Engineer: The target is a bacterial acylphosphatase, with this sequence: MTATWQIVVHGLVQGVGFRAACVVEARRIGLAGWVRNRRDGTVEAIAHGEAEQLLALCEWMRQGPPGAQVSSCDVDRTWVAELPLKGFEQRASI

The starting nanobody, numbered sequentially along its chain, is: QVQLQESGGGLVQAGGSLRLSCAASGSLGEIKYAGWYRQAPGKQREFVAISNKRVIVYAGSVKGRFTISRDNAKNTVYLQMNSLEPEDTAVYYCNVHVDGRDYWGQGTQVTVSA

The predicted pose of the binder on its target:
Amino acid sequence: MTATWQIVVHGLVQGVGFRAACVVEARRIGLAGWVRNRRDGTVEAIAHGEAEQLLALCEWMRQGPPGAQVSSCDVDRTWVAELPLKGFEQRASI
Amino acid sequence: QVQLQESGGGLVQAGGSLRLSCAASGSLGEIKYAGWYRQAPGKQREFVAISNKRVIVYAGSVKGRFTISRDNAKNTVYLQMNSLEPEDTAVYYCNVHVDGRDYWGQGTQVTVSA
């Protein structure tokens, strides 16, 4: 069963290569979606795929790349809606 | 071949608590992950909680109020629901993933009155 999750990581997570590493990991796992920085200092991912794939991304995001210090990794929104997402990419910060 | 039986649903007033159980039986391999979903009338089924050996994830709407847990000796998955709100009213379904397959229970009704 596929789902779409909004995943937000807090901590020292910007300026450490988080987004680029997240793209690599999400593509390896086989998820569709995107990742971006937010003005509040967080990193936000929208990820779509199977529950096992989504859990794997969350597990990785709780660790992050070398240099990251993740204080929390939260799934803030979930939905079953089939978003028209292909591949996984980095998006512009907001 | 795995069968799931949910129990523990019912009618409760807002602010109350319920504990749902999901007993798994049959030819059980390793449970890779287990979770709870819910569906209110006229809405799509939505994620509530899911866990594997390393992580537990909750939907934002239930975080801090609901707790998923597992008793491996009994092959049972639980959902402790505290501080229930009328918006939590739904049929709750448990899900387990074993040997590359998802299994679902038949659902248990939770009704939260104001």
């Amino acid at each position: 069963m596929t789902a779409t999750w909004q995943i937000v990581v807090h901590g020292l997570v910007q300026g450490v290569g988080f987004r680029a590493a997240c793209v690599v990991e999400a593509r390896r796992i086989g998820l569709a979606g995107w990742v971006r920085n937010r003005r509040d200092g967080t990193v936000e991912a929208i990820a779509h795929g199977e529950a096992e794939q989504l859990l794997a991304l969350c597990e990785w995001m709780r660790q992050g790349p070398p240099g990251a210090q993740v204080s929390s990794c939260d799934v803030d929104r979930t939905w079953v809606a089939e978003l028209p997402l292909k591949g996984f990419e980095q998006r512009a910060s907001i | 071949q795995v069968q799931l039986q949910e129990s523990g649903g019912g009618l409760v007033q807002a602010g109350g608590s319920l504990r749902l159980s999901c007993a798994a039986s049959g030819s059980l391999g390793e449970i890779k992950y287990a979770g709870w979903y819910r569906q209110a009338p006229g809405k799509q089924r939505e994620f509530v909680a899911i866990s594997n050996k390393r992580v537990i994830v909750y939907a934002g709407s239930v975080k801090g109020r609901f707790t998923i847990s597992r008793d491996n000796a009994k092959n049972t998955v639980y959902l402790q629901m505290n501080s229930l709100e009328p918006e939590d009213t739904a049929v709750y379904y448990c899900n387990v993933h074993v040997d590359g397959r998802d299994y679902w229970g038949q659902g248990t009704q939770v009704t939260v009155s104001a």

Analyst: All structures and binding effects here are predictions from modelled interfaces, not measurements.

Engineer: What happens when we swap the binder's alanine 59 to leucine, in CDR2?

Analyst: Predicted affinity rises sharply. Ala59 only grazes the target's Val75, whereas leucine rests against Asp76 on the same strand. The binder's Gln44 also gains contact with the target's Trp79. The longer side chain probably covers surface that a methyl group cannot reach. This variant becomes the running best.

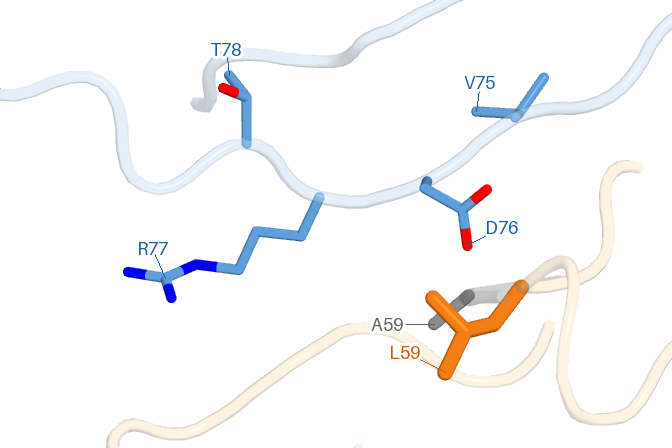
Alanine 59 to leucine near the target's Val75, Asp76, Arg77 and Thr78, with the old side chain gray, the new one orange and target residues blue. Each close-up shows one of several predicted models, with close polar atoms joined by dashes; only those that persist from model to model count as bonds in the text.

Engineer: And arginine 54 to leucine, also in CDR2?

Analyst: That is predicted to be deleterious. Arg54 lies against Glu59 on the target's helix and forms a salt bridge with it. Leucine keeps the contact but has no charge to offer. The binder's Asn52 and Val55 also lose their packing against the target's Leu55, and a salt bridge gained between binder Lys32 and target Glu52 does not compensate. Arg54 stays.

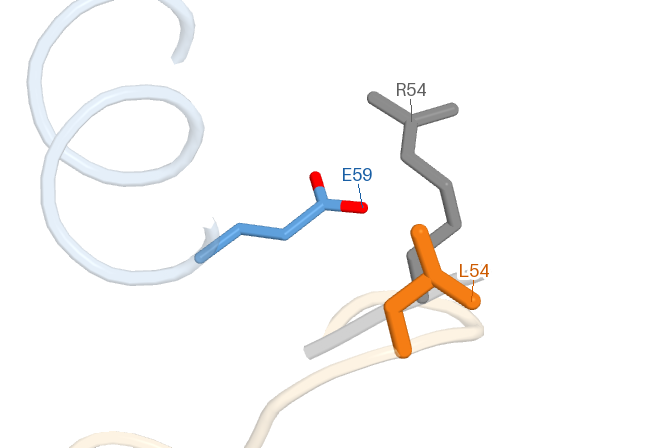
Arginine 54 to leucine, with the target's Glu59.

Engineer: How does isoleucine 56 to tryptophan fare, further along CDR2?

Analyst: It scores below the running best. Ile56 hydrogen-bonds to the target's Arg62 through its backbone, and tryptophan does the same. The large ring finds no new partner, so the contacts leave the drop unexplained.

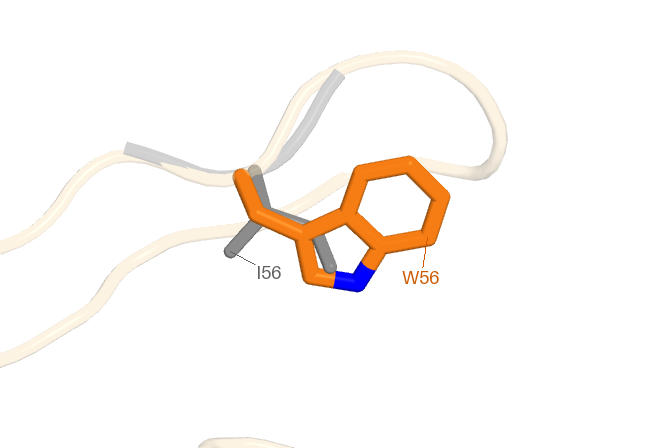
Isoleucine 56 to tryptophan, with no target residue near enough to be drawn.

Engineer: What about isoleucine 50 to leucine, at the start of CDR2?

Analyst: This variant is predicted to bind more tightly. Both side chains sit against the target's Trp5 and Leu55, a hydrophobic patch where a strand meets a helix. Leucine branches farther from the backbone, which may fit that patch better. Elsewhere, the binder's Phe47 gains packing against the target's Thr78, while Gln44 loses the target's Trp79. Leu50 joins Leu59 in the running best.

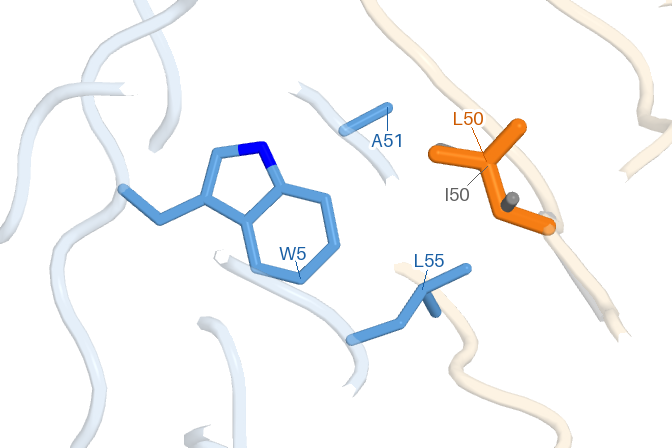
Isoleucine 50 to leucine, with the target's Trp5, Ala51 and Leu55.

Engineer: Suppose we swap arginine 54 to lysine.

Analyst: Predicted affinity is lower. Lysine still lies against the target's Glu59, but the salt bridge disappears despite the positive charge. Taken with the leucine result, this suggests that arginine's reach and broad guanidinium group are what engage the carboxylate.

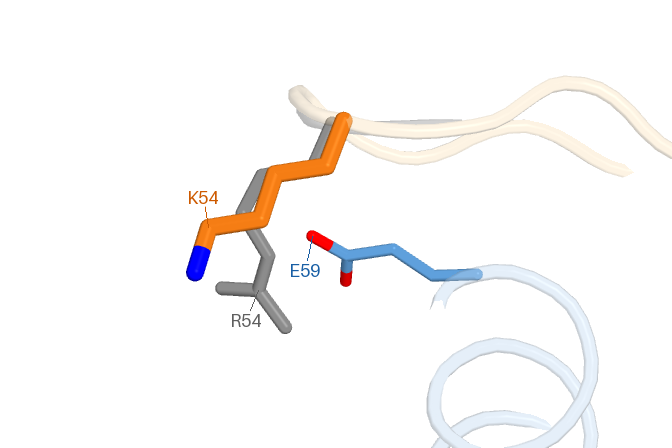
Arginine 54 to lysine beside the target's Glu59.

Engineer: In CDR3, what does aspartate 102 to leucine do?

Analyst: Predicted affinity falls steeply. Asp102 hydrogen-bonds to the backbone of Met1, at the target's N-terminus. Leucine's side chain cannot form such a bond and makes no lasting contact with the target, so the swap probably removes a polar anchor.

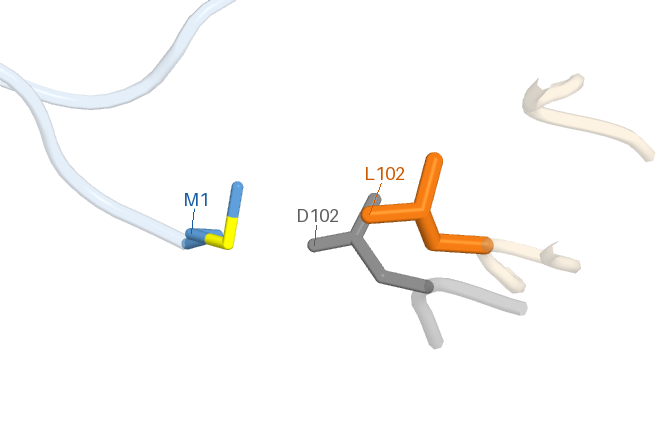
Aspartate 102 to leucine, with the target's Met1.

Engineer: And asparagine 52 to leucine, in CDR2?

Analyst: It is predicted to be strongly deleterious. Asn52 only brushes the target's Leu55, yet with leucine there the complex has no reliable modelled arrangement. Such a light contact hardly accounts for that. Asparagine often stabilizes turns, so it may be shaping the binder's own loop.

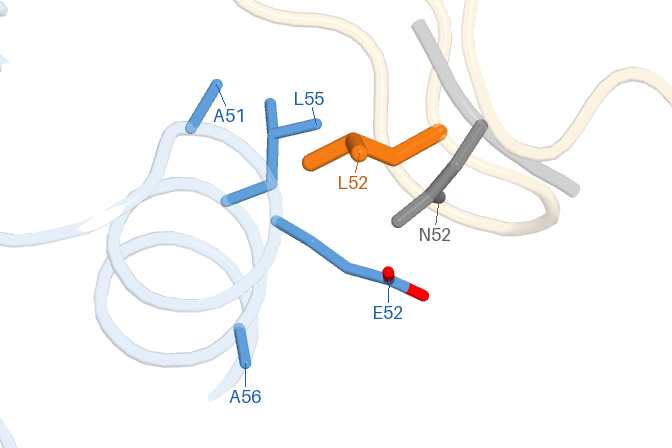
Asparagine 52 to leucine, overlaid on the earlier design's pose, with the target's Ala51, Glu52, Leu55 and Ala56.

Engineer: What comes of tyrosine 33 to serine, in CDR1?

Analyst: The variant scores far below the running best. Tyr33 covers Ala51, Glu52 and Leu55 on the target's helix, while serine just skims Glu52. The binder's Val55 also loses contact with the target's Glu59. Removing the ring likely leaves this part of the helix uncovered.

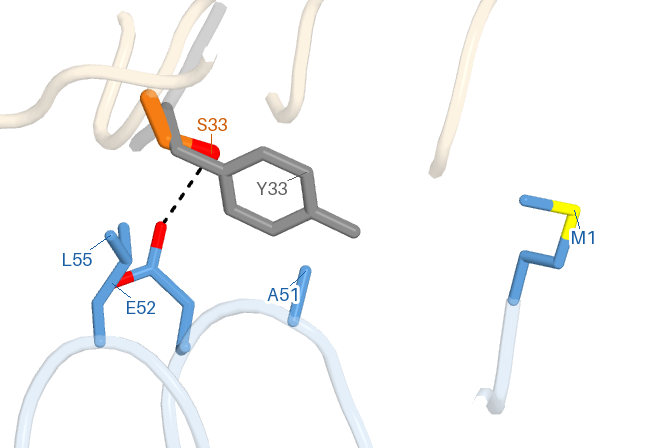
Tyrosine 33 to serine, with the target's Met1, Ala51, Glu52 and Leu55.

Engineer: How about aspartate 102 to glutamine?

Analyst: Predicted affinity is much lower. Where aspartate bonds to the backbone of the target's Met1, the glutamine variant cannot be docked with any certainty. Glutamine is polar but longer and uncharged, so polarity alone seems insufficient here.

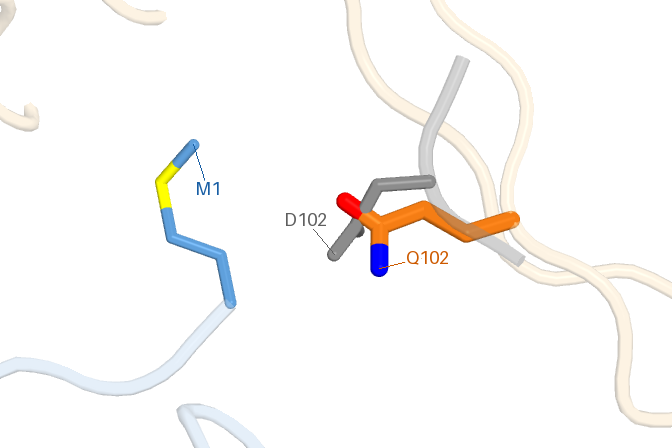
Aspartate 102 to glutamine near the target's Met1.

Engineer: What if we swap isoleucine 56 to glutamine?

Analyst: That variant is predicted to bind more weakly. The backbone hydrogen bond to the target's Arg62 persists, as it does with tryptophan. Again the contacts show no cause, which suggests an effect within the binder.

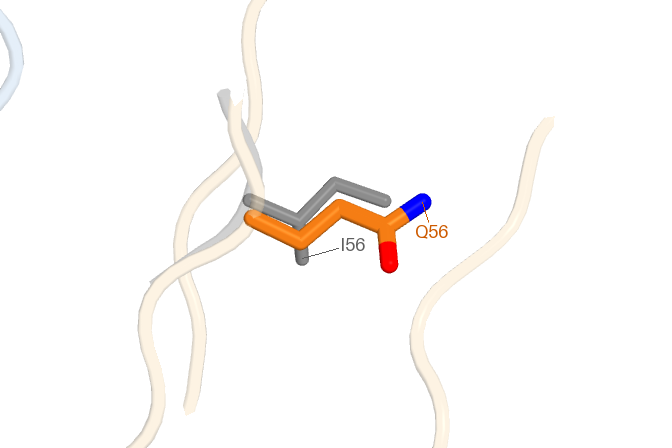
Isoleucine 56 to glutamine, with no target residue close enough to show.

Engineer: And its neighbour, valine 55 to isoleucine?

Analyst: The swap is predicted to be beneficial. In the running best, Val55 touches the target's Leu55, Glu59 and Arg62. Isoleucine keeps Leu55 and Glu59 and trades Arg62 for Cys58. Its extra carbon plausibly fills more of the nonpolar helix face while preserving valine's branching. The binder's Gln44 also gains a hydrogen bond to the backbone of the target's Val80. The running best now carries Leu50, Ile55 and Leu59.

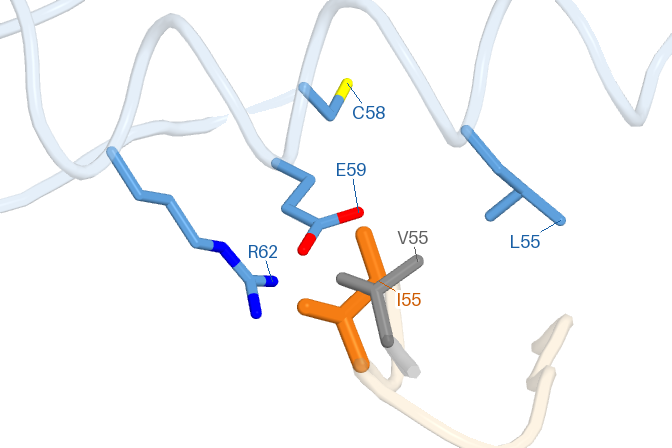
Valine 55 to isoleucine, with the target's Leu55, Cys58, Glu59 and Arg62.

Engineer: What does tyrosine 33 to phenylalanine give?

Analyst: Predicted affinity falls. Phenylalanine covers the same target residues, Ala51, Glu52 and Leu55, so no lost contact explains it. The loss is milder than with serine, which suggests that the ring does much of the work and the hydroxyl adds something further.

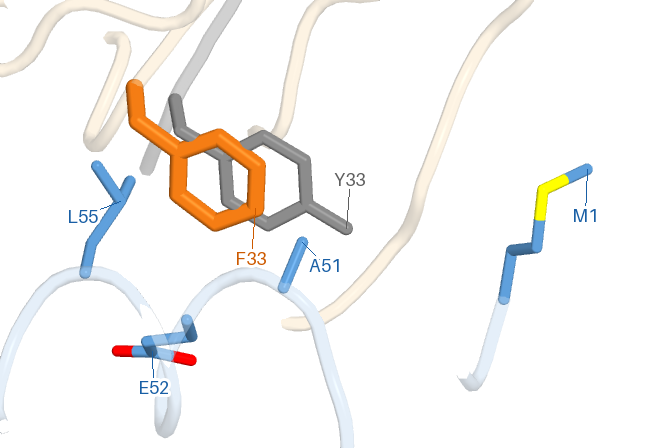
Tyrosine 33 to phenylalanine, with the target's Met1, Ala51, Glu52 and Leu55.

Engineer: How does isoleucine 56 to aspartate compare?

Analyst: It scores well below the running best. The backbone bond to the target's Arg62 survives, but the binder's Gln44 loses its bond to the target's Val80. The local contacts give no reason. Isoleucine favors extended backbone more than tryptophan or glutamine does, and aspartate favors it poorly, so Ile56 may help hold this stretch of CDR2 in shape.

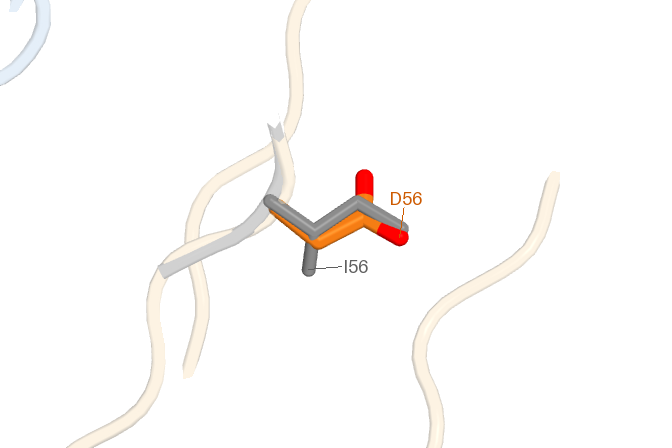
Isoleucine 56 to aspartate, with no target residue within drawing range.

Engineer: What about asparagine 52 to aspartate?

Analyst: This variant is predicted to bind much more weakly. Asparagine's faint contact with the target's Leu55 gives way to a complex with no dependable placement. Aspartate is nearly the same shape, so size alone cannot be the issue. The amide may matter, or a negative charge may be unwelcome near the target's Glu52 and Glu59.

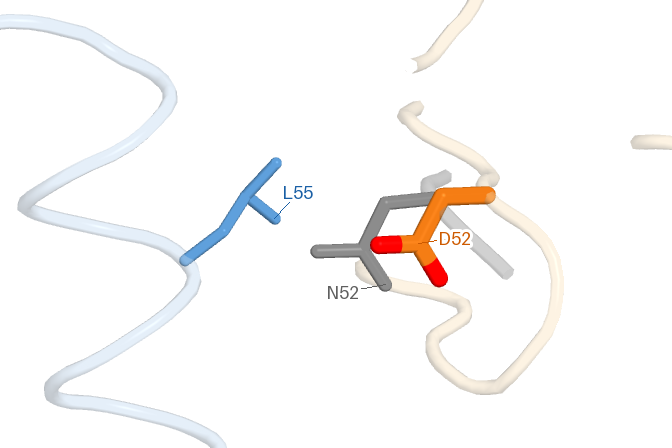
Asparagine 52 to aspartate, superimposed on the earlier design's pose, with the target's Leu55.

Engineer: And asparagine 52 to lysine?

Analyst: Predicted affinity drops sharply, and the binder's position on the target is again uncertain. Nonpolar, negative and positive replacements all fare badly, although Asn52 scarcely meets the target's Leu55. A structural role for its small, neutral amide would fit all of them, but that remains an inference.

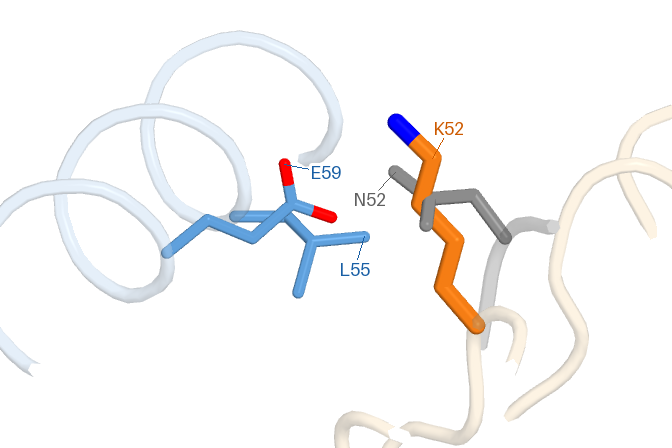
Asparagine 52 to lysine, with the target's Leu55 and Glu59.

Engineer: What happens with isoleucine 55 to tryptophan?

Analyst: It is predicted to be highly deleterious. Ile55 nestles against the target's Leu55, Cys58 and Glu59, whereas tryptophan yields no trustworthy binding geometry. The site apparently has room for one carbon more than valine, but not for an indole ring.

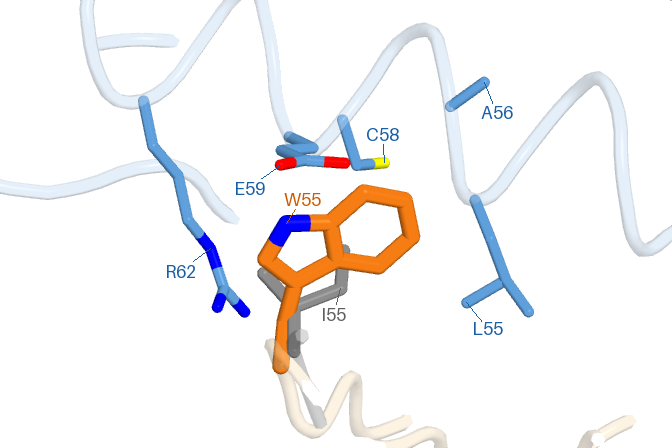
Isoleucine 55 to tryptophan, laid over the earlier design's pose, with the target's Leu55, Ala56, Cys58, Glu59 and Arg62.

Engineer: How does aspartate 102 to serine fare?

Analyst: Predicted affinity is lower, though the penalty is smaller than with leucine or glutamine. Serine loses the hydrogen bond to the target's Met1 and holds no stable contact. The bond between binder Gln44 and target Val80 goes too. A small polar residue may disturb the site less, but only aspartate is seen to make the Met1 bond.

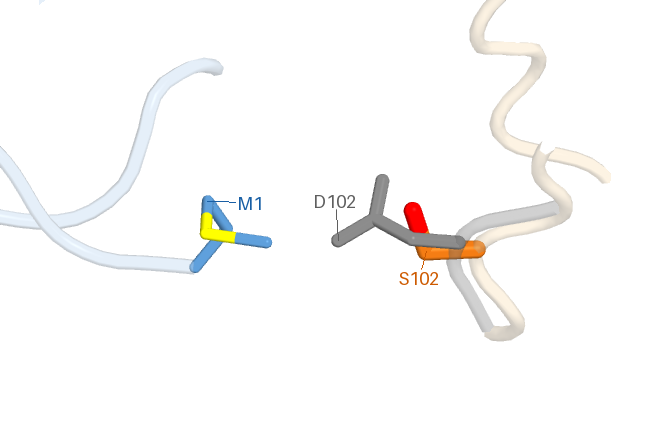
Aspartate 102 to serine beside the target's Met1.

Engineer: What about tyrosine 58 to glycine, in CDR2?

Analyst: Predicted affinity falls a long way. Both residues make only glancing contact with the target's Val75, though the binder's Gln44 loses its bond to the target's Val80. Direct contact explains little. Tyrosine probably braces the nanobody itself, and flexible glycine could loosen the segment that carries Val57 and Leu59.

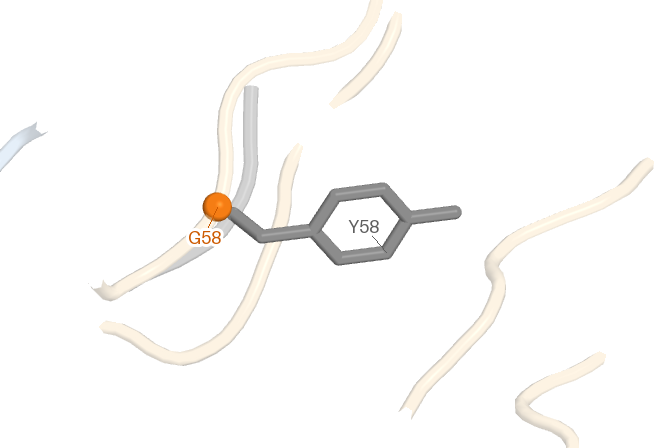
Tyrosine 58 to glycine, with no target residue near enough to appear.

Engineer: And leucine 50 to methionine?

Analyst: That scores far below the running best. Leu50 touches the target's Trp5 and Leu55, while methionine keeps Leu55 but exchanges Trp5 for Ala51. A new backbone hydrogen bond from binder Phe47 to target Thr78 does not offset the change. Isoleucine and leucine both contact Trp5, so a branched side chain against that ring appears important.

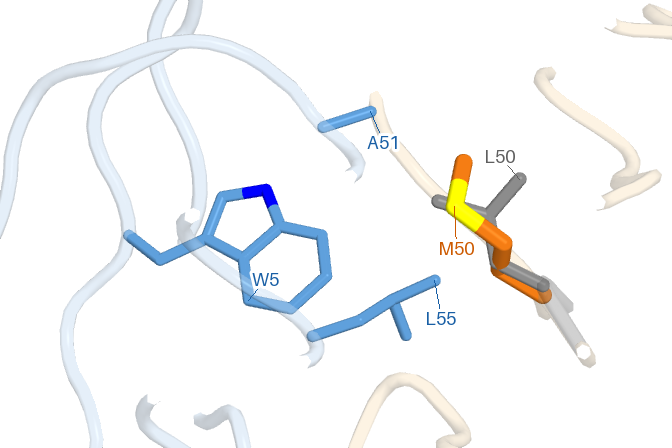
Leucine 50 to methionine, with the target's Trp5, Ala51 and Leu55.

Engineer: Which design comes out best overall?

Analyst: The one combining alanine 59 to leucine, isoleucine 50 to leucine and valine 55 to isoleucine. It is predicted to bind much more tightly than the starting nanobody, and its interface is modelled with confidence. Its sequence is: QVQLQESGGGLVQAGGSLRLSCAASGSLGEIKYAGWYRQAPGKQREFVALSNKRIIVYLGSVKGRFTISRDNAKNTVYLQMNSLEPEDTAVYYCNVHVDGRDYWGQGTQVTVSA

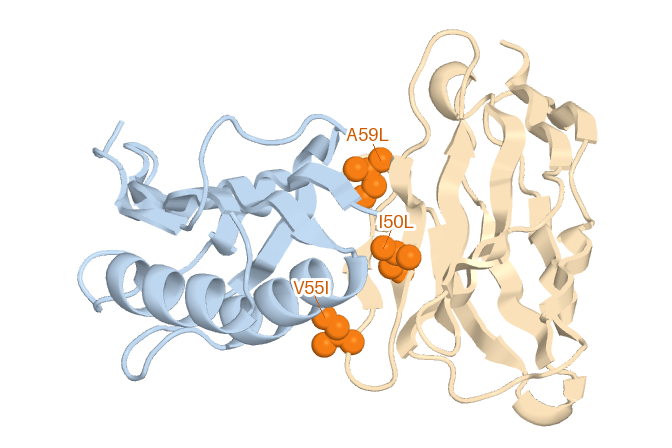
The whole final complex, with the target pale blue, the binder pale orange and the side chains that differ from the start as orange spheres.

Engineer: So what does this target want from a binder?

Analyst: The predictions favor closely fitted, branched hydrophobic side chains over the target's Trp5, Leu55 and Cys58, supplied by the binder's Leu50, Ile55 and Val57. They also favor tyrosine at binder position 33 to cover the target's Ala51, Glu52 and Leu55, and leucine at 59 to reach the target's strand at Asp76. Around that core, the preferred polar residues are specific: arginine at 54 for the target's Glu59, and aspartate at 102 for the backbone of its Met1.

The framework contributes in the model too, although those positions go untested. Phe47 lies against the target's Trp5, Val75 and Thr78, while Tyr37, Arg45 and Trp104 surround its Met1. Gly60 pairs backbone to backbone with the target's Val75, Lys63 forms a salt bridge with its Asp74, and Gln44 bonds to its Val80.

Finally, the predictions favor keeping the binder's Asn52, Ile56 and Tyr58, whose side chains have little contact with the target but may shape CDR2. They argue against a bulky ring at 55, methionine at 50 and a small residue at 33, and against assuming that a close relative, such as lysine for Arg54 or phenylalanine for Tyr33, will do the same job.